Student: An aspartate sits beside a leucine in a loop of this target, a PAS domain-containing protein from Nocardiaceae. I want to see how an antibody Fv might engage it.

Target: MRSDRATTLHDGSGALAFYNSACSNLLGYDSGELALLGSSAVLHPADTEALADATARAYAALDGSADARLRLVHKDGGAVEVDLELSRVQVGDRRYLLVESTPVAPAA

Starting Fv: VH: EVQLQQSGAELVKPGASVKLSCKASGYTSTYDYMHWVKQRPGRGLEWIGRISPKDGIIKYNEKFKSKATLTVDKPSSTAYMQLSSLTSEDSAVYYCARGYSDENDGLAYWGQGTTLTVSS VL: QAVVTQESALTTSPGETVTLTCRSSTGAVTGNVAVNWVQEKPDHLFTGLIGGTSYRLPGVPARFSGSLIGNKAALTITGAQTEDEAIYFCALSHKRRFVFGGGTKLTVL

The two are predicted to dock like this:
């Protein structure tokens, strides 16, 4: 799973199964720190409902995807606004949620 | 009924930019994405991208990412597509199409098309 | 990028049932792909027929239905009418991105 975008993979319980170096670059953590923190630690606390809604939509959509705009929290404490693309993926007989995050551009 | 009215035909020179418009009237929803599609004779249809009026999220076909810029003006219910650095390959009919719902995201309603001719 | 393939042309008669198909170069049209069907009539008149693989869009006659058959998406017209003579495009959606097929010219004689 190679991407220039910050990418995470979550199992059916929501547990982080994979993340790439772009996640570390986006949020200012080194590669080992994110694995210890888990994905819930980097979500802005005001956006818990927004993420839950997007997750439910991805599972309900026939193309298995949903979009959301929400905030992640950088290691320095600052909010990073991102566009999330959530996708259902199948690996073997197990289902995962793939999450790709792109920083919101300041201008179109 | 949703109706999509597109701007008129354009004749432009290579290297120029053009901004095409698509005005929606009738019932509209924040979940109704606006799509843009290119049609050339013998080349079928190519999906350019879509923009969400709800949150501004844009998806581009990678082929068009450096060519097209999508915007919306919510007060006027008008979507725009700017095409830059025009060449003869950009000569086509361009359509806007509106989705039906977030879950189904069908291409339910289509504009009448705008013919763009790029000629020296 | 996936290539979406449709029959180039089909001929049917009024009252007949005809099925148009849509195949992806990336394999079977299965989970996490939604299928849309669009009709083009003369003078670039486009109308959406099916979204979400099988959801008939508002105002579309009941004779149009969308489904999956084997590894392909299908548009079935049950009891074709002369006004159904048109070009039919499928579009596959994955991660909210669309790829169109080449279109099927349906002739109703």
């Amino acid at each position: 799973m190679r991407s220039d975008r910050a990418t995470t993979l979550h199992d059916g319980s929501g547990a982080l199964a994979f993340y790439n170096s772009a996640c570390s670059n986006l949020l200012g953590y080194d590669s080992g720190e994110l694995a210890l923190l888990g994905s819930s630690a980097v979500l802005h606390p005001a956006d818990t409902e927004a993420l839950a809604d997007a997750t439910a939509r991805a599972y309900a959509a026939l193309d298995g995807s949903a979009d959301a705009r929400l905030r992640l929290v950088h290691k320095d404490g600052g909010a990073v606004e991102v566009d999330l693309e959530l996708s259902r993926v199948q690996v073997g007989d197990r289902r995962y949620l793939l999450v790709e995050s792109t920083p919101v551009a300041p201008a179109a | 009924e949703v109706q999509l009215q597109q701007s008129g035909a354009e004749l432009v020179k290579p290297g120029a930019s053009v901004k095409l418009s698509c005005k929606a009237s009738g019932y509209t929803s924040t979940y109704d994405y606006m799509h843009w599609v290119k049609q050339r004779p013998g080349r079928g249809l190519e999906w350019i991208g879509r923009i969400s009026p709800k949150d501004g999220i844009i998806k581009y076909n990678e082929k068009f990412k450096s060519k097209a810029t999508l915007t919306v003006d919510k007060p006027s219910s008008t979507a725009y597509m700017q095409l830059s650095s025009l060449t003869s390959e950009d000569s086509a009919v361009y359509y806007c199409a509106r989705g039906y719902s977030d879950e189904n995201d069908g291409l339910a309603y289509w504009g009448q098309g705008t013919t763009l001719t790029v000629s020296s | 990028q996936a290539v979406v393939t449709q029959e180039s042309a089909l001929t049917t008669s009024p009252g007949e049932t005809v099925t148009l198909t849509c195949r992806s170069s990336t394999g079977a049209v299965t989970g996490n792909v939604a299928v849309n069907w669009v009709q083009e009539k003369p003078d670039h008149l486009f109308t959406g027929l099916i979204g979400g693989t099988s959801y008939r869009l508002p105002g579309v006659p009941a004779r149009f239905s969308g489904s999956l058959i084997g590894n392909k998406a299908a548009l079935t017209i049950t009891g074709a009418q002369t006004e159904d003579e048109a070009i039919y495009f499928c579009a596959l959606s994955h991660k909210r991105r669309f790829v169109f097929g080449g279109g099927t010219k349906l002739t109703v004689l």

Tutor: That is Asp63, numbering sequentially along each chain, as we will for VH and VL. All structures and outcomes here come from calculation, not measurement. The starting Fv has no reliable pose. Each variant is built on and compared with the best design so far, the incumbent.

Student: What do VH R50F and VL R97P do?

Tutor: Predicted binding is reduced. CDR-H2 and CDR-L3 each lose an arginine, but without a dependable pose, contacts cannot say why that matters.

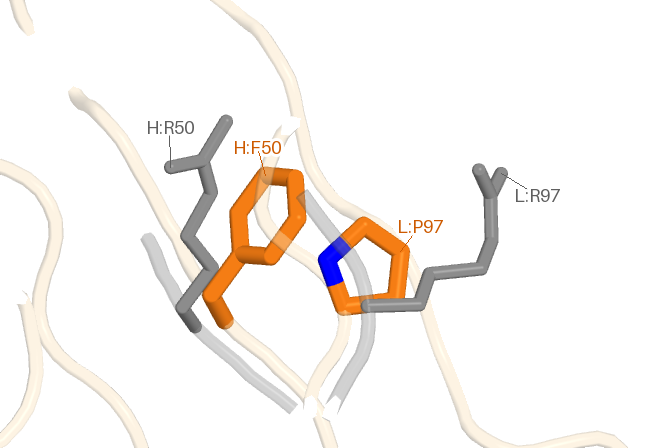
VH R50F and VL R97P, old binder overlaid on the new pose, with old side chains gray, new ones orange and no target residues (blue elsewhere) in range. Each close-up shows one of several predicted models, with close polar atoms joined by dashes; only those that persist from model to model count as bonds in the text.

Student: And VH I57A with VL R96L?

Tutor: A predicted loss. A CDR-H2 side chain shrinks and CDR-L3 loses a charge, with the pose still uncertain.

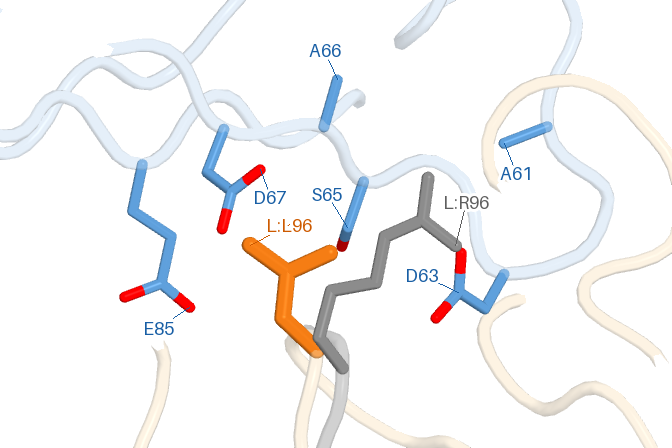
VL R96L with target Asp63, Ser65 and Asp67.

Student: VH D102Y, in CDR-H3, with VL R96H?

Tutor: The modelled interaction gets weaker. Both charged residues become aromatic, and no trustworthy placement emerges.

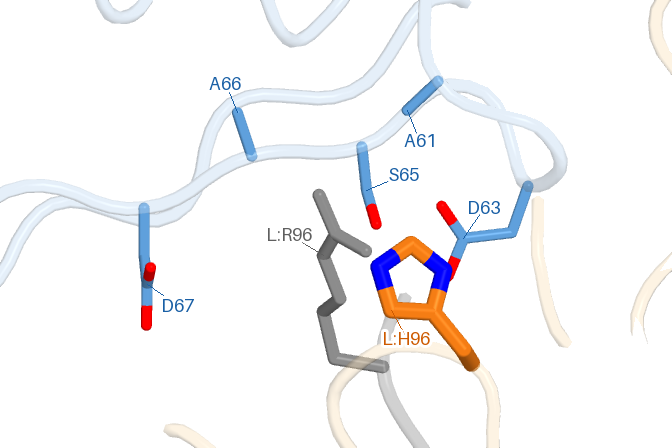
VL R96H with target Asp63, Ser65 and Asp67.

Student: What about VH R50E and K59R?

Tutor: Predicted affinity decreases. CDR-H2 has one charge reversed and another preserved; there are no reliable contacts to interpret.

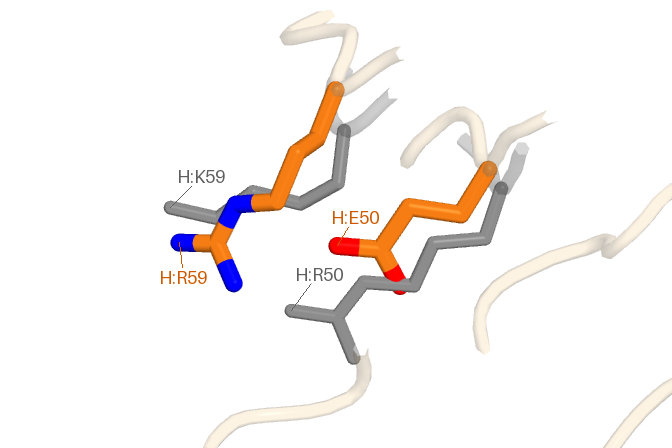
VH R50E and K59R, old binder overlaid on the new pose, with no target residue nearby.

Student: VH I57Y plus VL K95S?

Tutor: This brings a predicted loss. A larger CDR-H2 side chain and a smaller, neutral one in CDR-L3 leave the docking unresolved.

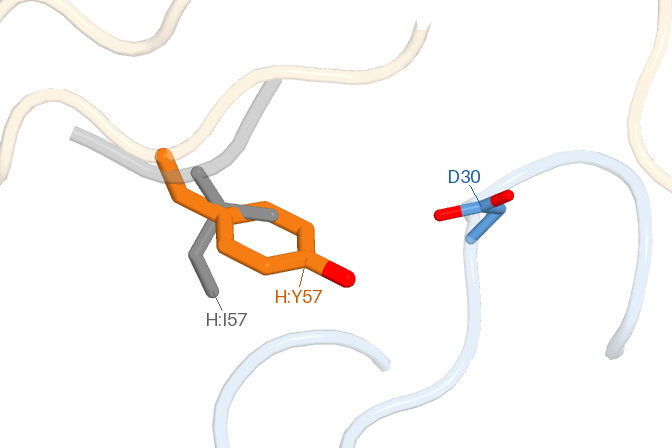
VH I57Y near target Asp30, old binder overlaid on the new pose.

Student: Suppose we take VH K59H and VL R96W.

Tutor: Predicted binding is reduced. Two positive side chains become rings, again without a settled pose.

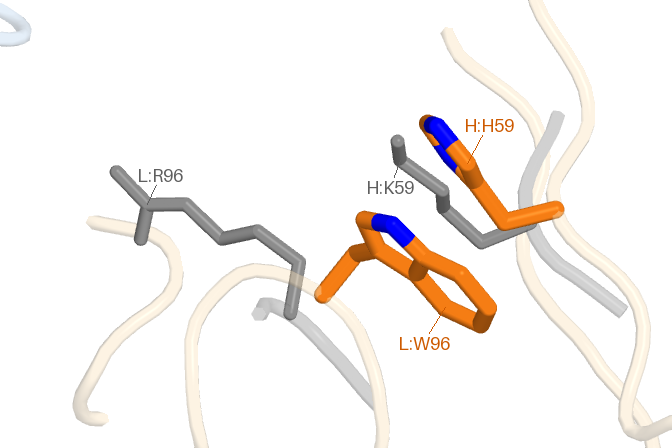
VH K59H and VL R96W, old binder overlaid on the new pose, with no target residue nearby.

Student: How about VH D55E and VL K95W?

Tutor: Predicted binding is essentially unchanged. Lengthening a CDR-H2 acid and putting tryptophan in CDR-L3 leaves the pose doubtful, and the starting design remains the incumbent.

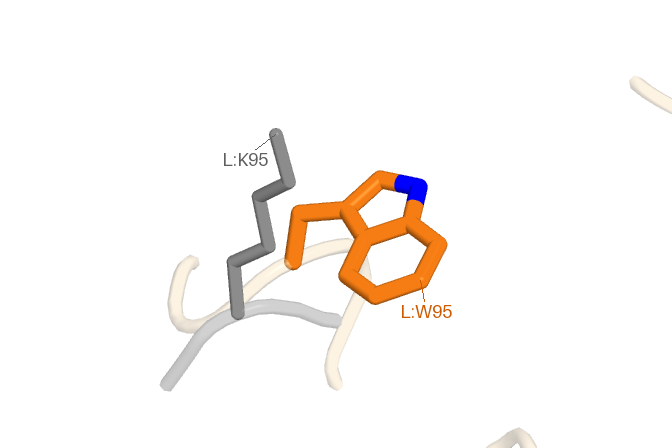
VL K95W, old binder overlaid on the new pose, with no target residue nearby.

Student: And VH D55E with VL A34V?

Tutor: A predicted gain, making this the incumbent, now with a credible pose. VL Val34, in CDR-L1, rests against target Asp63, while VH Glu55 only grazes target Asp67, Ala68 and Arg69. Valine's extra bulk may help seat the target loop, though neither mutation is tested alone.

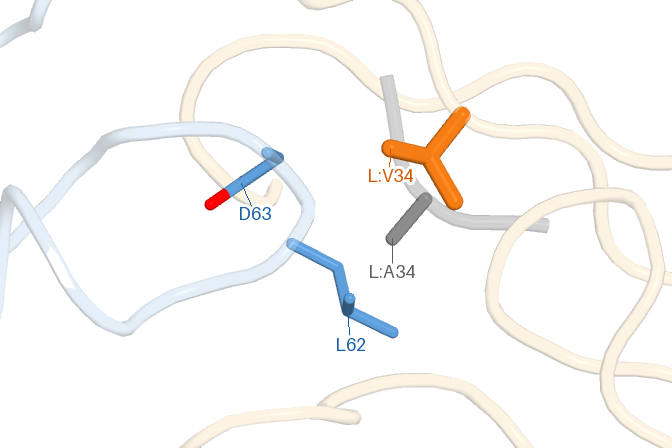
VL A34V with target Leu62 and Asp63.

Student: What happens with VH Y31F and VL N32G?

Tutor: Predicted affinity decreases sharply, and the pose becomes unreliable. In the incumbent, VH Tyr31 of CDR-H1 hydrogen-bonds to Asp53 and lies against Arg57 on the target's helix. VL Asn32 touches target Asp63 and hydrogen-bonds to the Arg88 backbone. The mutations remove both polar groups, and either could matter.

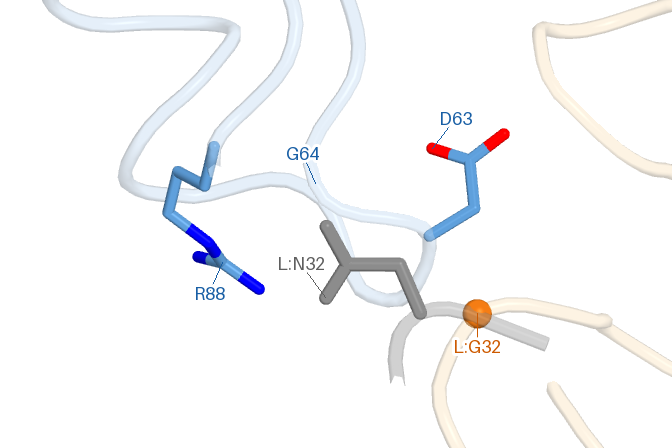
VL N32G with target Asp63, Gly64 and Arg88.

Student: VL V34A together with VL K95N?

Tutor: A large predicted loss, with no dependable pose. Alanine gives up the bulk that met target Asp63. VL Lys95 lies along target Glu85 and forms a salt bridge with Glu100, which neutral asparagine cannot do.

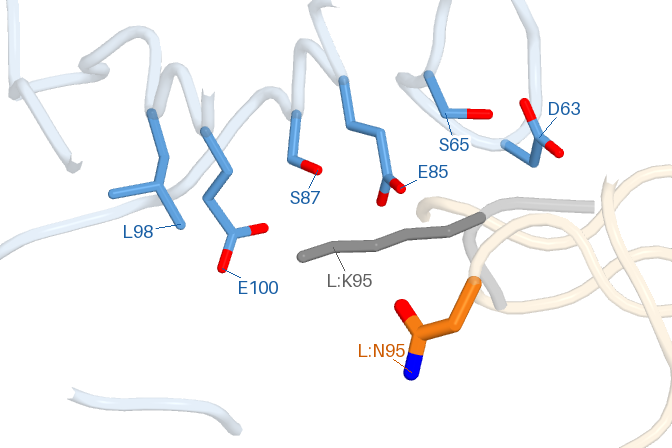
VL K95N with target Asp63, Glu85 and Glu100.

Student: How do VH Y31W and VL G52R fare?

Tutor: The modelled interaction gets much weaker, and the placement is uncertain. Tryptophan lacks the hydroxyl that tyrosine offers target Asp53. VL Gly52, in CDR-L2, just brushes target Leu62, so arginine may crowd that spot.

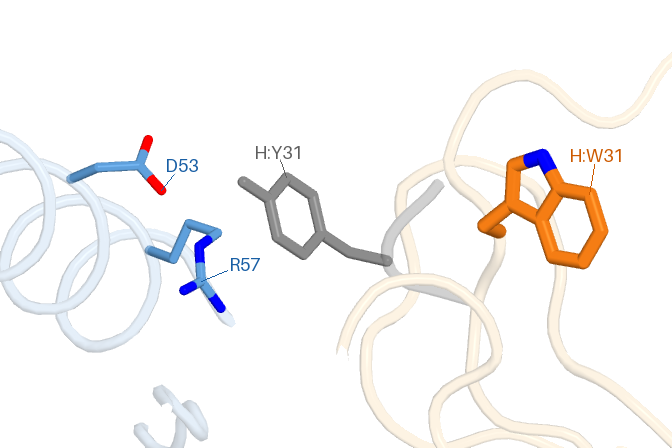
VH Y31W with target Asp53 and Arg57, variant overlaid on the earlier pose.

Student: And VH D102L with VH N104Y?

Tutor: Predicted binding is greatly reduced, leaving no firm pose. VH Asp102 scarcely meets target Ala61, while VH Asn104 sits against Leu62. Greasier residues might seem suited to those neighbors, but perhaps they overfill the space or reshape CDR-H3.

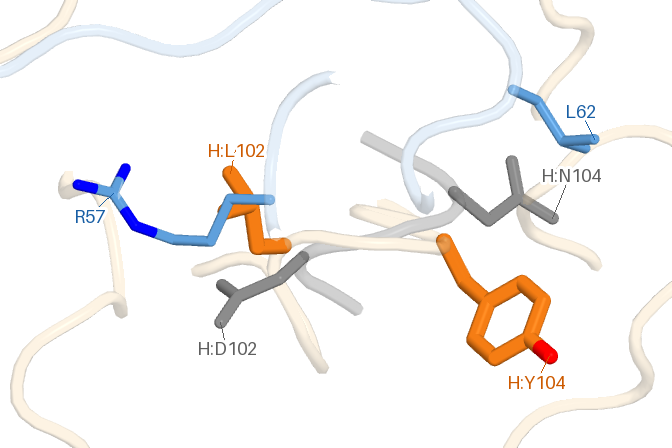
VH D102L and N104Y with target Arg57 and Leu62.

Student: What of VH R50N and I57L?

Tutor: Predicted affinity decreases. VH Arg50 forms salt bridges with target Asp67 and Glu85, whereas asparagine keeps no steady contact. Leucine retains isoleucine's packing on target Asp67, Ala68 and Arg69 but misses Asp83. VH Glu103 also loses its contacts with target Ala60 and Leu62. New salt bridges from VH Lys59 and VL Arg96 to Asp67 apparently don't compensate.

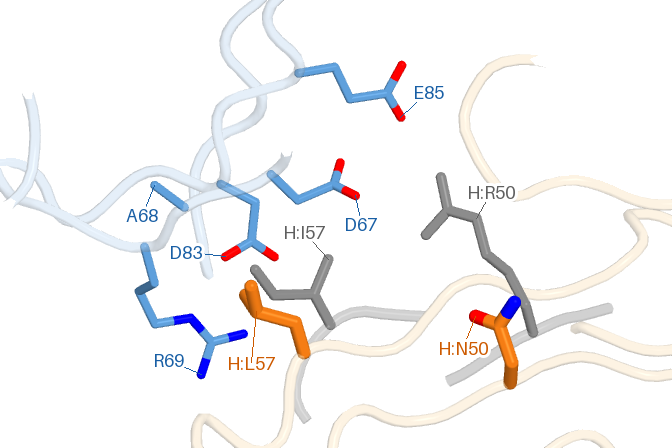
VH R50N and I57L with target Asp67, Ala68, Arg69, Asp83 and Glu85.

Student: VH S52F with VH K59R?

Tutor: Predicted binding is greatly improved, and this becomes the incumbent. VH Ser52 had no lasting contact, but phenylalanine lies against target Asp67. VH Arg59, like the lysine, sits near the similarly charged target Arg5, yet adds a salt bridge to Glu85. Together these plausibly outweigh two lost contacts with target Asp63: VL Asn32's packing and VL Arg96's salt bridge.

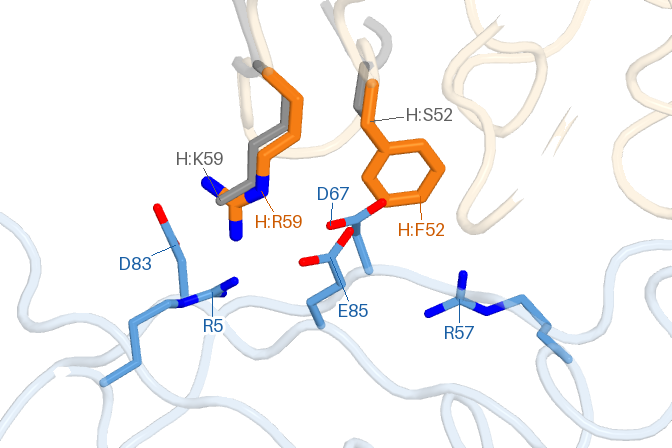
VH S52F and K59R with target Arg5, Asp67 and Glu85.

Student: What follows from VH Y33L and VL K95D?

Tutor: The modelled interaction gets far weaker, with no reliable pose. VH Tyr33, in CDR-H1, packs against target Asp67 and hydrogen-bonds to its side chain and backbone; leucine's side chain cannot make those bonds. Replacing VL Lys95 with aspartate probably adds repulsion from target Glu85 and Glu100.

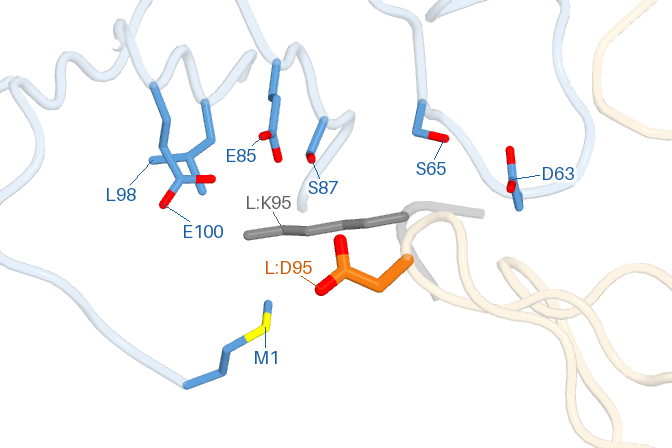
VL K95D with target Asp63, Glu85 and Glu100.

Student: And VL V34F with VL H94V?

Tutor: Predicted affinity increases, so both mutations join the incumbent. VL Phe34 reaches target Leu62 as well as Asp63, while VL position 94, in CDR-L3, only skims Asp63 before and after. VL Arg96 gains packing on Asp63, though VL Lys95 now approaches the positive target Arg5. The ring's wider coverage is a plausible cause, but it isn't isolated.

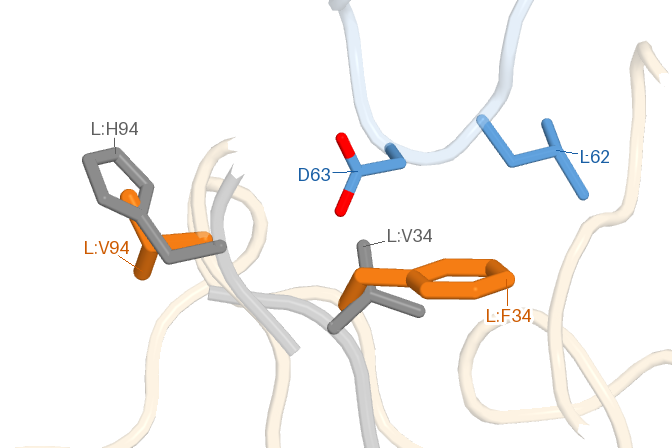
VL V34F and H94V with target Leu62 and Asp63.

Student: What about VL V94T and R96Y?

Tutor: A large predicted loss, and the pose turns doubtful. VL Val94 makes little contact. VL Arg96, however, packs against target Asp63, hydrogen-bonds to it through its own backbone, and bonds to Ser65's side chain and backbone. Tyrosine may not reproduce that network, although threonine could also disturb the loop.

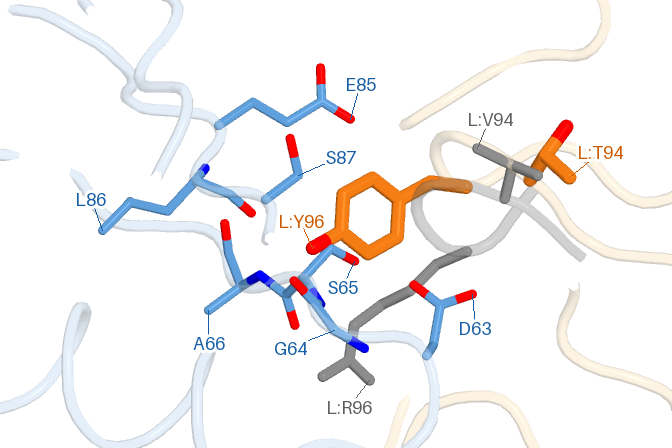
VL V94T and R96Y with target Asp63 and Ser65, variant overlaid on the earlier pose.

Student: Which design comes out best?

Tutor: The one carrying VH S52F, D55E and K59R with VL A34F and H94V. Its interface is confidently modelled, and predicted binding is greatly improved over the start.

Final Fv: VH: EVQLQQSGAELVKPGASVKLSCKASGYTSTYDYMHWVKQRPGRGLEWIGRIFPKEGIIRYNEKFKSKATLTVDKPSSTAYMQLSSLTSEDSAVYYCARGYSDENDGLAYWGQGTTLTVSS VL: QAVVTQESALTTSPGETVTLTCRSSTGAVTGNVFVNWVQEKPDHLFTGLIGGTSYRLPGVPARFSGSLIGNKAALTITGAQTEDEAIYFCALSVKRRFVFGGGTKLTVL

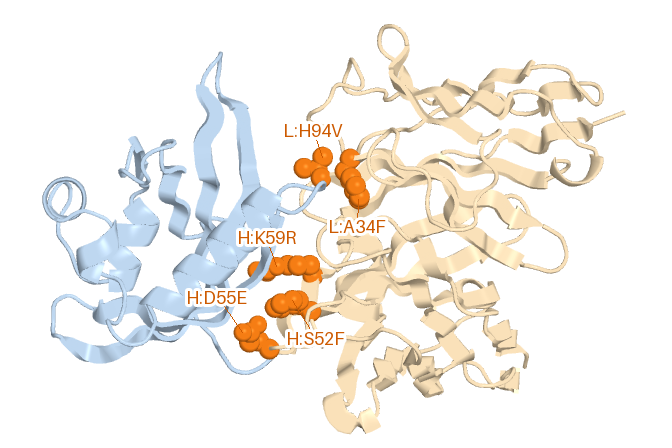
The final complex, target pale blue and binder pale orange, with side chains differing from the start as orange spheres.

Student: So what does this target want from a binder?

Tutor: The predictions favor positive side chains facing its acidic strands: VH Arg50 at Asp67 and Glu85, VH Arg59 and VL Arg97 at Glu85, and VL Lys95 at Glu100, even with target Arg5 nearby.

They also favor aromatic cover. VH Tyr33 supplies hydrogen bonds and VH Phe52 packing at Asp67, with VH Ile57 alongside, and VH Tyr31 meets the helix at Arg57. The target's Leu62–Asp63 loop suits a bulky hydrophobic VL Phe34, with hydrogen bonds from VL Ser93, Lys95 and Arg96 and the VH Glu103 backbone.

Since mutations came in pairs, the cautions are inferences: avoid removing those positive charges, replacing the CDR-H1 tyrosines, or adding bulk at VL Gly52 or VH Asp102 and Asn104.